A nanobody against a RelE/ParE family toxin

A lysine projected from a loop at the binding site of this target, a bacterial RelE/ParE family toxin from a type II toxin-antitoxin system. Beside it, a helix and neighbouring strands formed a hydrophobic patch. All structures and binding changes described here were computed, not observed.

Target: MPLNYLKSYDRLFRKLTSPQQENAVKAIDALIEFINTGKKPQGLGLKKVRSDYWEIRLSVKNRIIFEFKSDIINFAFVGSHNEVKKFLKGKD

Starting nanobody: QLQLVESGGGLVQAGGSLRLSCTASGSTGTMGWFRQGPGKEREFVAVIILDMGYINYVDSVKGRFTISRDNAKNTLYLQMNSLKSEDTAVYYCAARRSVSSDYMYWGKGTRVTVSS

In silico complex, binder last:
């Protein structure tokens, strides 16, 4: 399955602290394991948030948003609950 | 509380075919097959993630095995063609209630023996 990191994601990822960046990598690795095998660790928090958009948990406060379309994952956003809501409003 | 009941295992000659079934007692969002061969650890075989419309297989079974689902019957299938002795294992059905669920339910397994 192809993975793309959109410029919007990369910009926000670079603003994360080092521990947050490590957690984002771990969360994405867990998502990949789930997609490949159906196995996922506790706390992945995978859920659908719009027609083509999905969320996984980065931490208590932060989420990673990806688009899943045509068997391609596009990582689009990382941020707080409120920032995610604003991002998703632009996708209606 | 989700119950998974496998069936369809048996003894088959190499090159033969077998179809496994797994009936779930309720709604599922992710279903798959795992297997454990003699002296080996349980390994992934195939998965279907219904909410994402996605199917994946372990490389060793690609082109030979096909996972499918009858939604009306809550039943998962594994069509196994061109069977090899290396496919000898207990096959386990596994499922999650939804893509959001952290808990995976397991069946008791069905035995497949491939003779040469």

Numbering runs sequentially along each chain, not by an antibody scheme. At the start, the target's Lys40 formed a salt bridge with binder Asp102, while binder Ile49, Met52, Tyr54 and Val99 lay against the patch.

Round 1 put phenylalanine in place of binder Met52 and tyrosine in place of Asn56, which basically pushed predicted binding far downward. Met52 had rested on target Ile35, Trp54 and Phe68, and Asn56 had hydrogen-bonded to the backbone of target Asn36. The variant had no reliable pose. Either ring may have been too bulky.

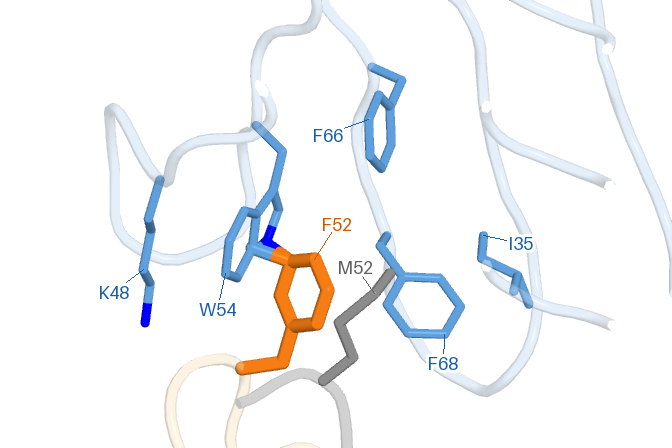
Phenylalanine in place of Met52 near target Ile35, Trp54 and Phe68, with the old side chain gray, the new one orange and target residues blue. Each close-up shows one of several predicted models, with close polar atoms joined by dashes; the discussion ignores those that don't recur across predictions.

Round 2 tried glutamine in place of binder Met104, and the predicted effect on affinity was strongly detrimental. The methionine had only grazed target Gly38 and Lys39, too little contact to explain why the variant could not be placed with confidence.

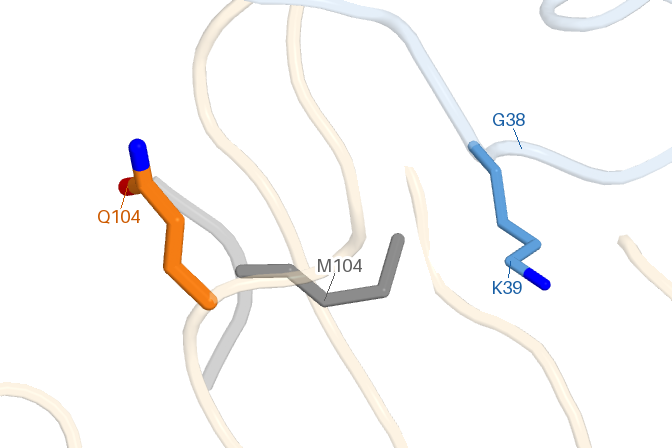
Glutamine in place of Met104, laid onto the earlier pose, with target Gly38 and Lys39.

With phenylalanine in place of binder Val99 in round 3, the modelled interaction suffered. Valine had nestled against target Phe34, Leu46 and Trp54. No dependable pose emerged, perhaps because that space suited a compact hydrophobic group better than a ring.

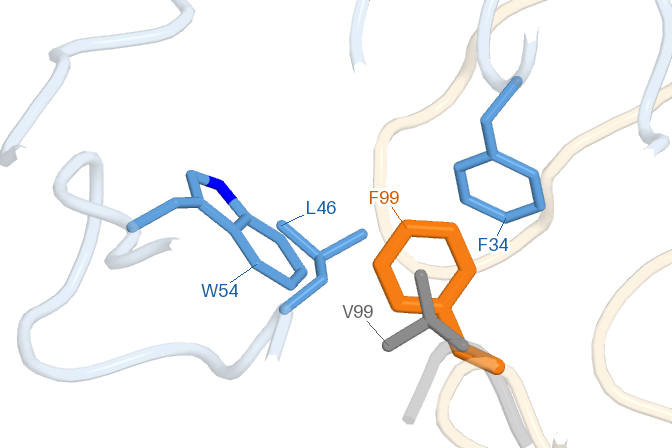
Phenylalanine in place of Val99, with target Phe34, Leu46 and Trp54.

Round 4 assessed phenylalanine in place of binder Tyr54, and the verdict was a predicted loss. Tyrosine had lain against target Met1, Ile35 and Asp71, and without its hydroxyl the pose was uncertain. That polar tip may have suited the edge of the patch near the aspartate.

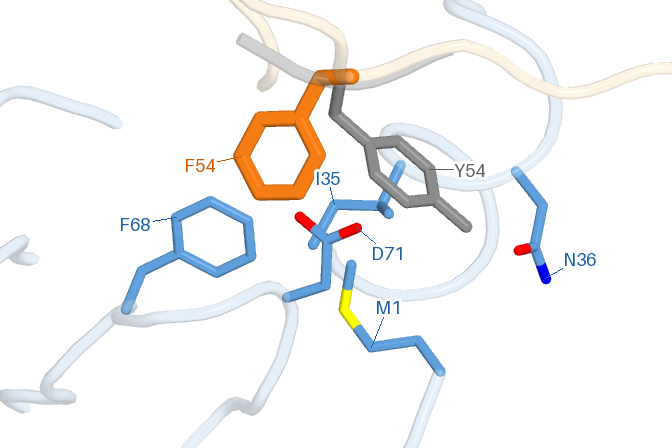
Phenylalanine in place of Tyr54, laid onto the earlier pose, with target Met1, Ile35 and Asp71.

Round 5 put phenylalanine in place of binder Gly53 and histidine in place of Ser101, which pushed predicted binding upward. Position 53 still only brushed target Asp71, and position 101 kept its backbone hydrogen bond to target Lys40. Another backbone bond to that lysine shifted from binder Ser100 to Val99, suggesting a small loop adjustment. Neither edit could be credited alone, and both entered the running best.

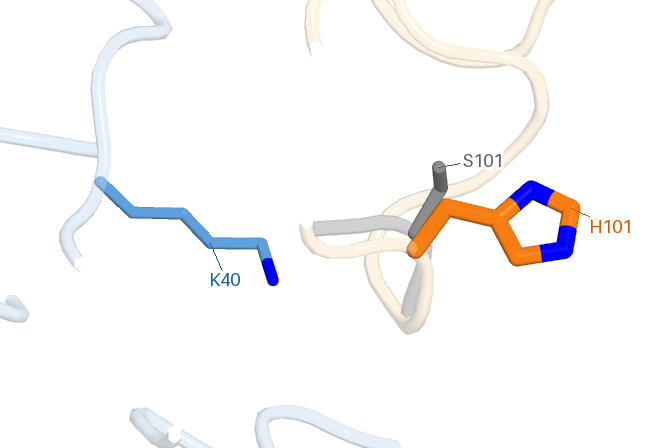
Histidine in place of Ser101, with target Lys40.

Round 6 combined aspartate in place of binder Tyr54 with methionine in place of Val99, and the expected effect on affinity was severely detrimental. Tyr54 had covered target Met1, Ile35, Phe68 and Asp71, while Val99 had met target Phe34 and Lys40. The new pose was unresolved. A carboxylate near target Asp71 could have been repelled, or the longer methionine crowded.

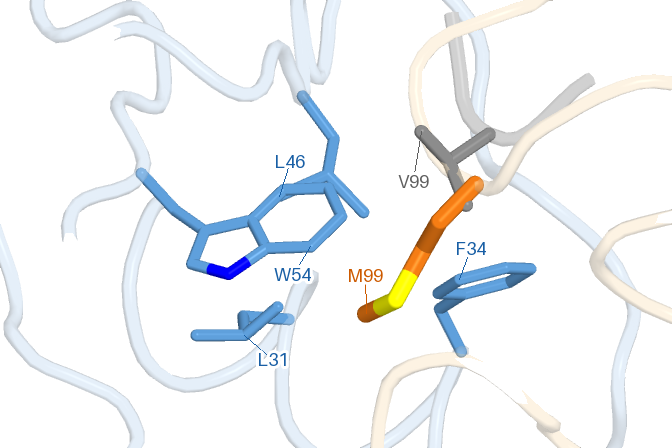
Methionine in place of Val99, with target Phe34, Leu46 and Trp54.

With tyrosine in place of binder Ser100 in round 7, the predicted interaction suffered badly. Serine had made only glancing contact with target Lys40 and Leu46. The variant lacked a credible pose, possibly because the loop had no room for a ring there.

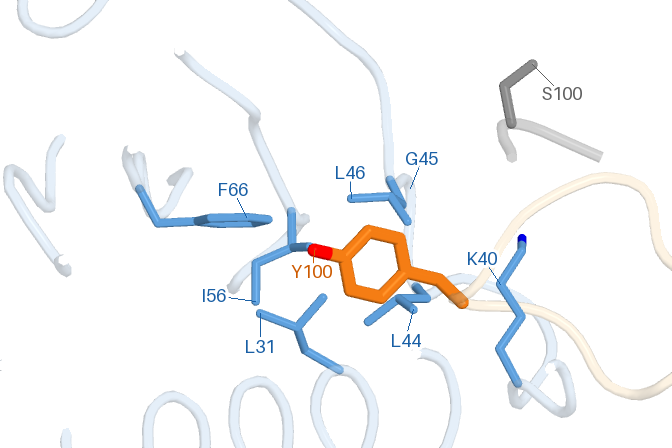
Tyrosine in place of Ser100, laid onto the earlier pose, with target Lys40 and Leu46 among its neighbours.

Round 8 assessed tryptophan in place of binder His101, and the verdict was a large predicted loss. His101 had bonded to target Lys40 through its backbone, which tryptophan could in principle also do. Yet no reliable pose remained, so the larger ring may have displaced the loop.

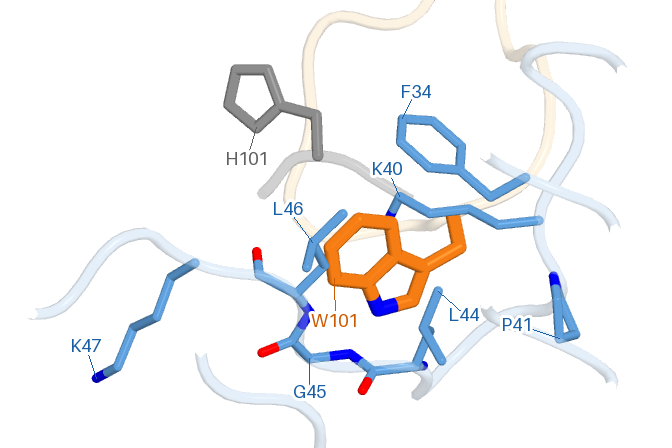
Tryptophan in place of His101, laid onto the earlier pose, near target Lys40, Pro41 and Leu46.

Round 9 repeated phenylalanine in place of binder Tyr54 on the newer running best, and it basically drove predicted binding far downward. Tyrosine's contacts now included target Phe68 alongside Met1, Ile35 and Asp71. The pose was again uncertain, strengthening the inference that the hydroxyl mattered.

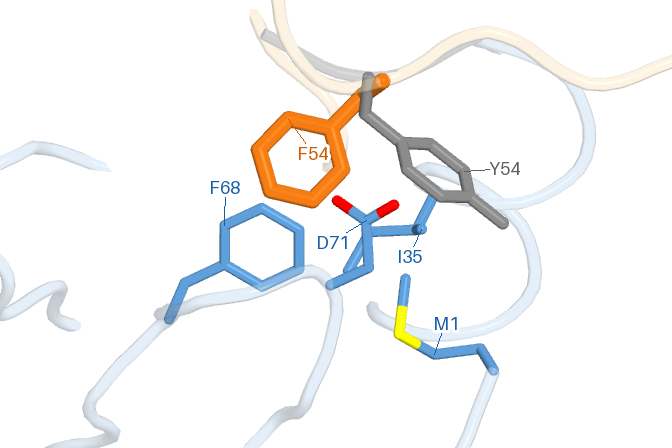
Phenylalanine in place of Tyr54, laid onto the earlier pose, with target Met1, Ile35, Phe68 and Asp71.

Round 10 tried asparagine in place of binder Ser100, and the computed effect on affinity was strongly detrimental. Serine's light contact with target Lys40 and Leu46 gave way to no clear binding mode. Together with the tyrosine result, this suggested that even modest extra bulk fitted poorly.

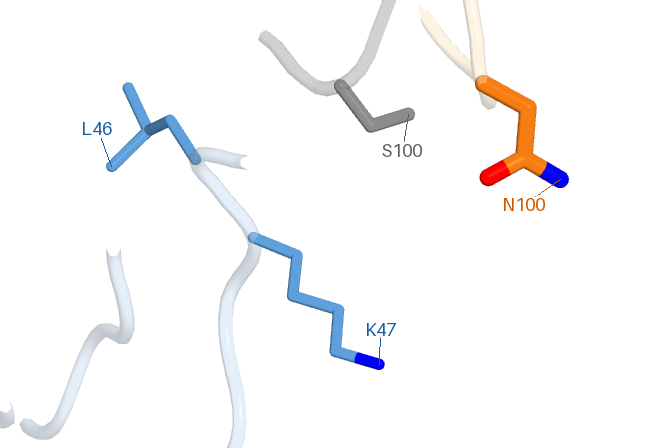
Asparagine in place of Ser100, laid onto the earlier pose, with target Leu46 and Lys47.

With glutamate in place of binder Asp51 and tyrosine in place of Asn56 in round 11, the modelled interaction suffered greatly. Asp51 had only skimmed target Lys48 and Trp54, whereas Asn56 had bonded to the backbone of target Asn36. The variant could not be placed reliably. Losing that bond was a plausible cause, as in round 1, but Asn56 was never changed alone.

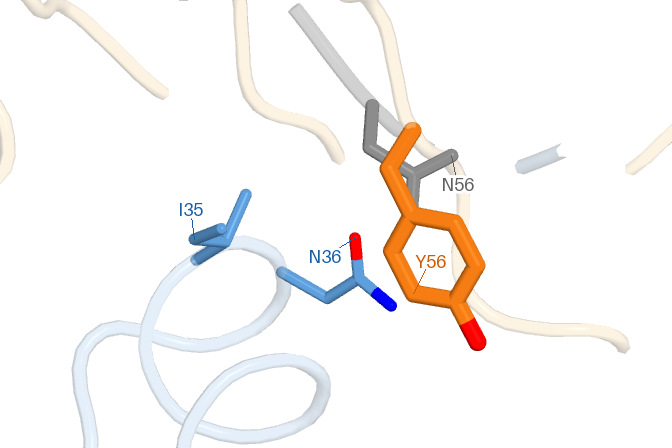
Tyrosine in place of Asn56, with target Ile35 and Asn36.

Round 12 assessed leucine in place of binder Thr30, and the verdict was a predicted gain. Threonine had scarcely reached target Phe34 and Gly38, but leucine settled against both, probably burying more nonpolar surface. Binder Ser100 also gained hydrogen bonds to target Lys40 and the backbone of target Leu46, although binder Ile49 lost its packing with target Phe34, and binder Asp102 with target Gln42. Leucine joined the running best.

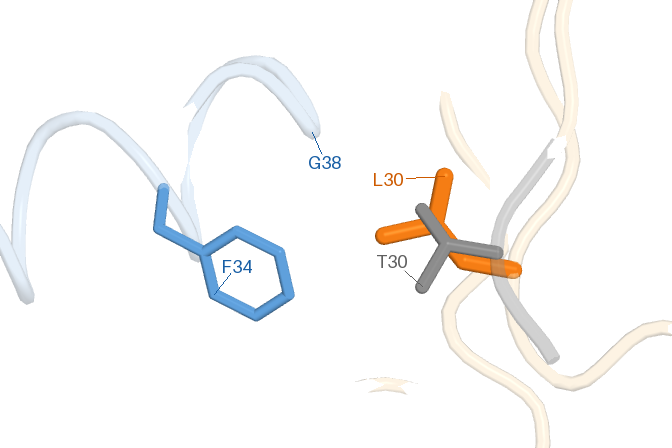
Leucine in place of Thr30, with target Phe34 and Gly38.

Round 13 put serine in place of binder Val47, which pushed predicted binding sharply downward. Valine had pressed against target Thr37, and the variant had no trustworthy pose. The smaller, polar serine presumably could not supply that nonpolar contact.

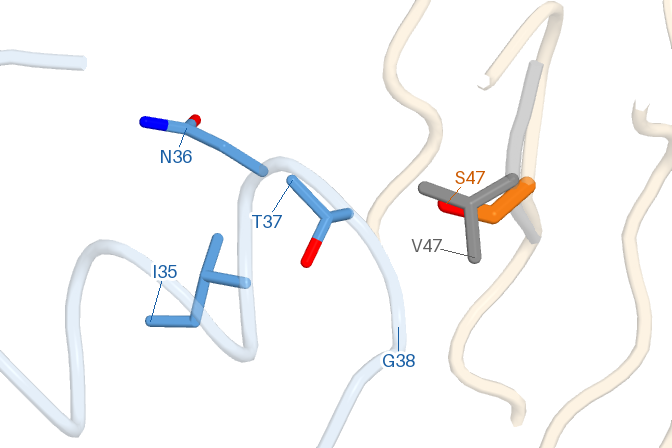
Serine in place of Val47, with target Ile35 through Gly38.

Round 14 tried lysine in place of binder Tyr103, and the expected effect on affinity was beneficial. Neither residue touched the target consistently. Binder Asp102 regained its contact with target Gln42, while binder Val99 and Ser100 lost their backbone bonds to target Lys40. These shifts did not clearly explain the gain. Lysine was carried into the running best.

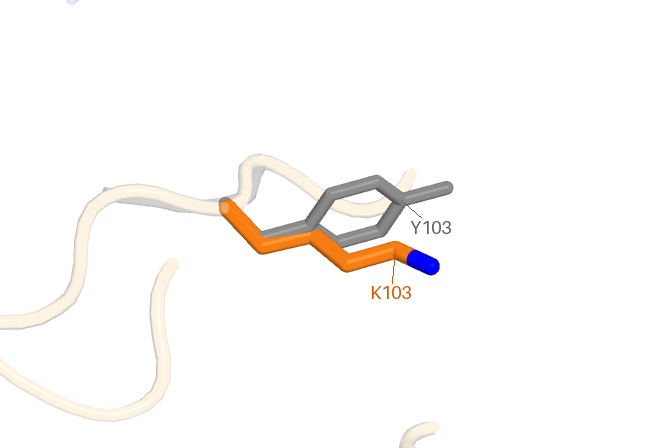
Lysine in place of Tyr103, with no target residue close enough to draw.

With glutamine in place of binder Arg96 in round 15, the predicted interaction suffered heavily. Arginine had hydrogen-bonded to the backbone of target Gly38 and lain against target Lys40 despite their like charges. Glutamine left the pose unresolved, suggesting that arginine's reach and bonding outweighed any repulsion.

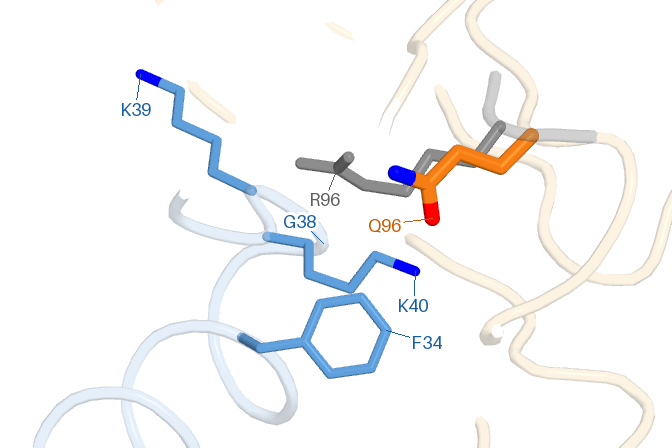
Glutamine in place of Arg96, with target Phe34, Gly38, Lys39 and Lys40.

Round 16 assessed aspartate in place of binder Phe53, and the predicted verdict was neutral, leaving the running best unchanged. Both residues merely brushed target Asp71. Tolerance of such different chemistries implied that this side chain contributed little.

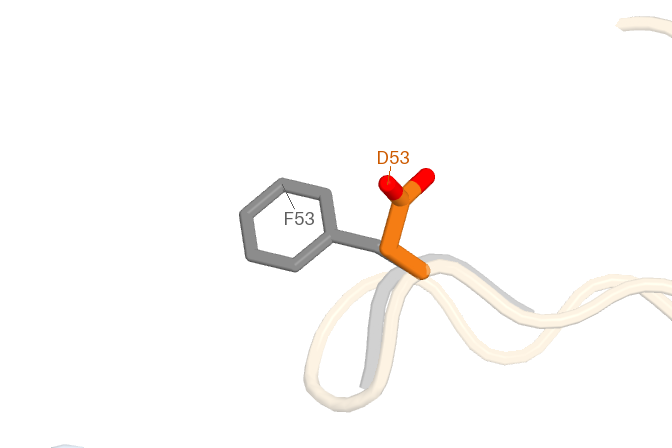
Aspartate in place of Phe53, with no target residue close enough to draw.

Round 17 put phenylalanine in place of binder Met52 and leucine in place of Met104, which basically pushed predicted binding downward. The ring kept methionine's contacts with target Ile35, Trp54 and Phe68 but missed Phe66, and position 104 lost its packing against target Gly38. Elsewhere, the binder gained contacts with target Asn36 and Phe34 and lost others with Asp71 and Gln42. Flexible methionine may have fitted better at either position, but the two effects could not be separated.

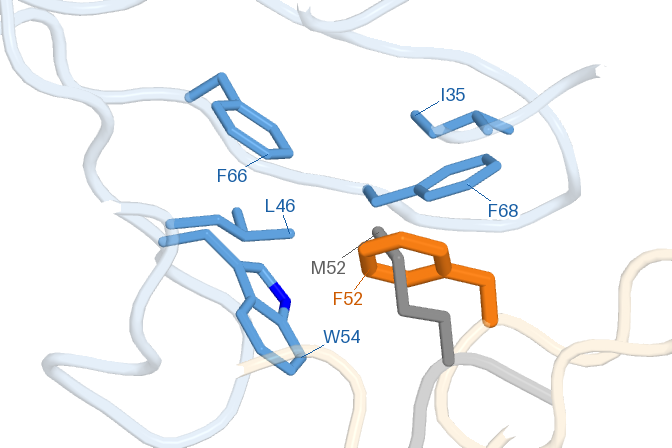
Phenylalanine in place of Met52, with target Ile35, Trp54, Phe66 and Phe68.

The best design overall came from round 14, with leucine in place of Thr30, phenylalanine in place of Gly53, histidine in place of Ser101 and lysine in place of Tyr103. It was predicted to bind far better than the start, and its interface was modelled with moderate confidence.

Final nanobody: QLQLVESGGGLVQAGGSLRLSCTASGSTGLMGWFRQGPGKEREFVAVIILDMFYINYVDSVKGRFTISRDNAKNTLYLQMNSLKSEDTAVYYCAARRSVSHDKMYWGKGTRVTVSS

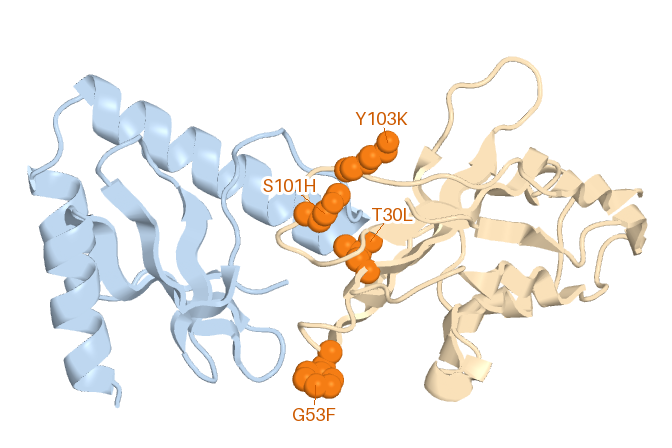
The final complex, with the target pale blue, the binder pale orange and side chains that differ from the start as orange spheres.

The predictions favored a binder that covered the target's hydrophobic patch with closely fitted side chains. That meant leucine at 30 and compact valine at 99 against target Phe34, flexible methionine at 52 among target Trp54, Phe66 and Phe68, and tyrosine at 54, hydroxyl included, by target Ile35 and Asp71. Nonpolar valine at 47 was preferred against target Thr37, and methionine at 104 beside target Gly38.

Around that patch, the favored design bonded to the target's backbone through binder Asn56, Arg96 and a small Ser100, and held target Lys40 with the backbone of binder His101 and the charge of Asp102. Position 53 was permissive, and lysine at 103 helped without steady contact. The predictions argued against extra bulk at binder positions 99 to 101, polar replacements at 47 and 104, and trading away Arg96 to relieve a like charge. Less certainly, because those edits came in pairs, they also disfavored aromatic rings at 52 and 56.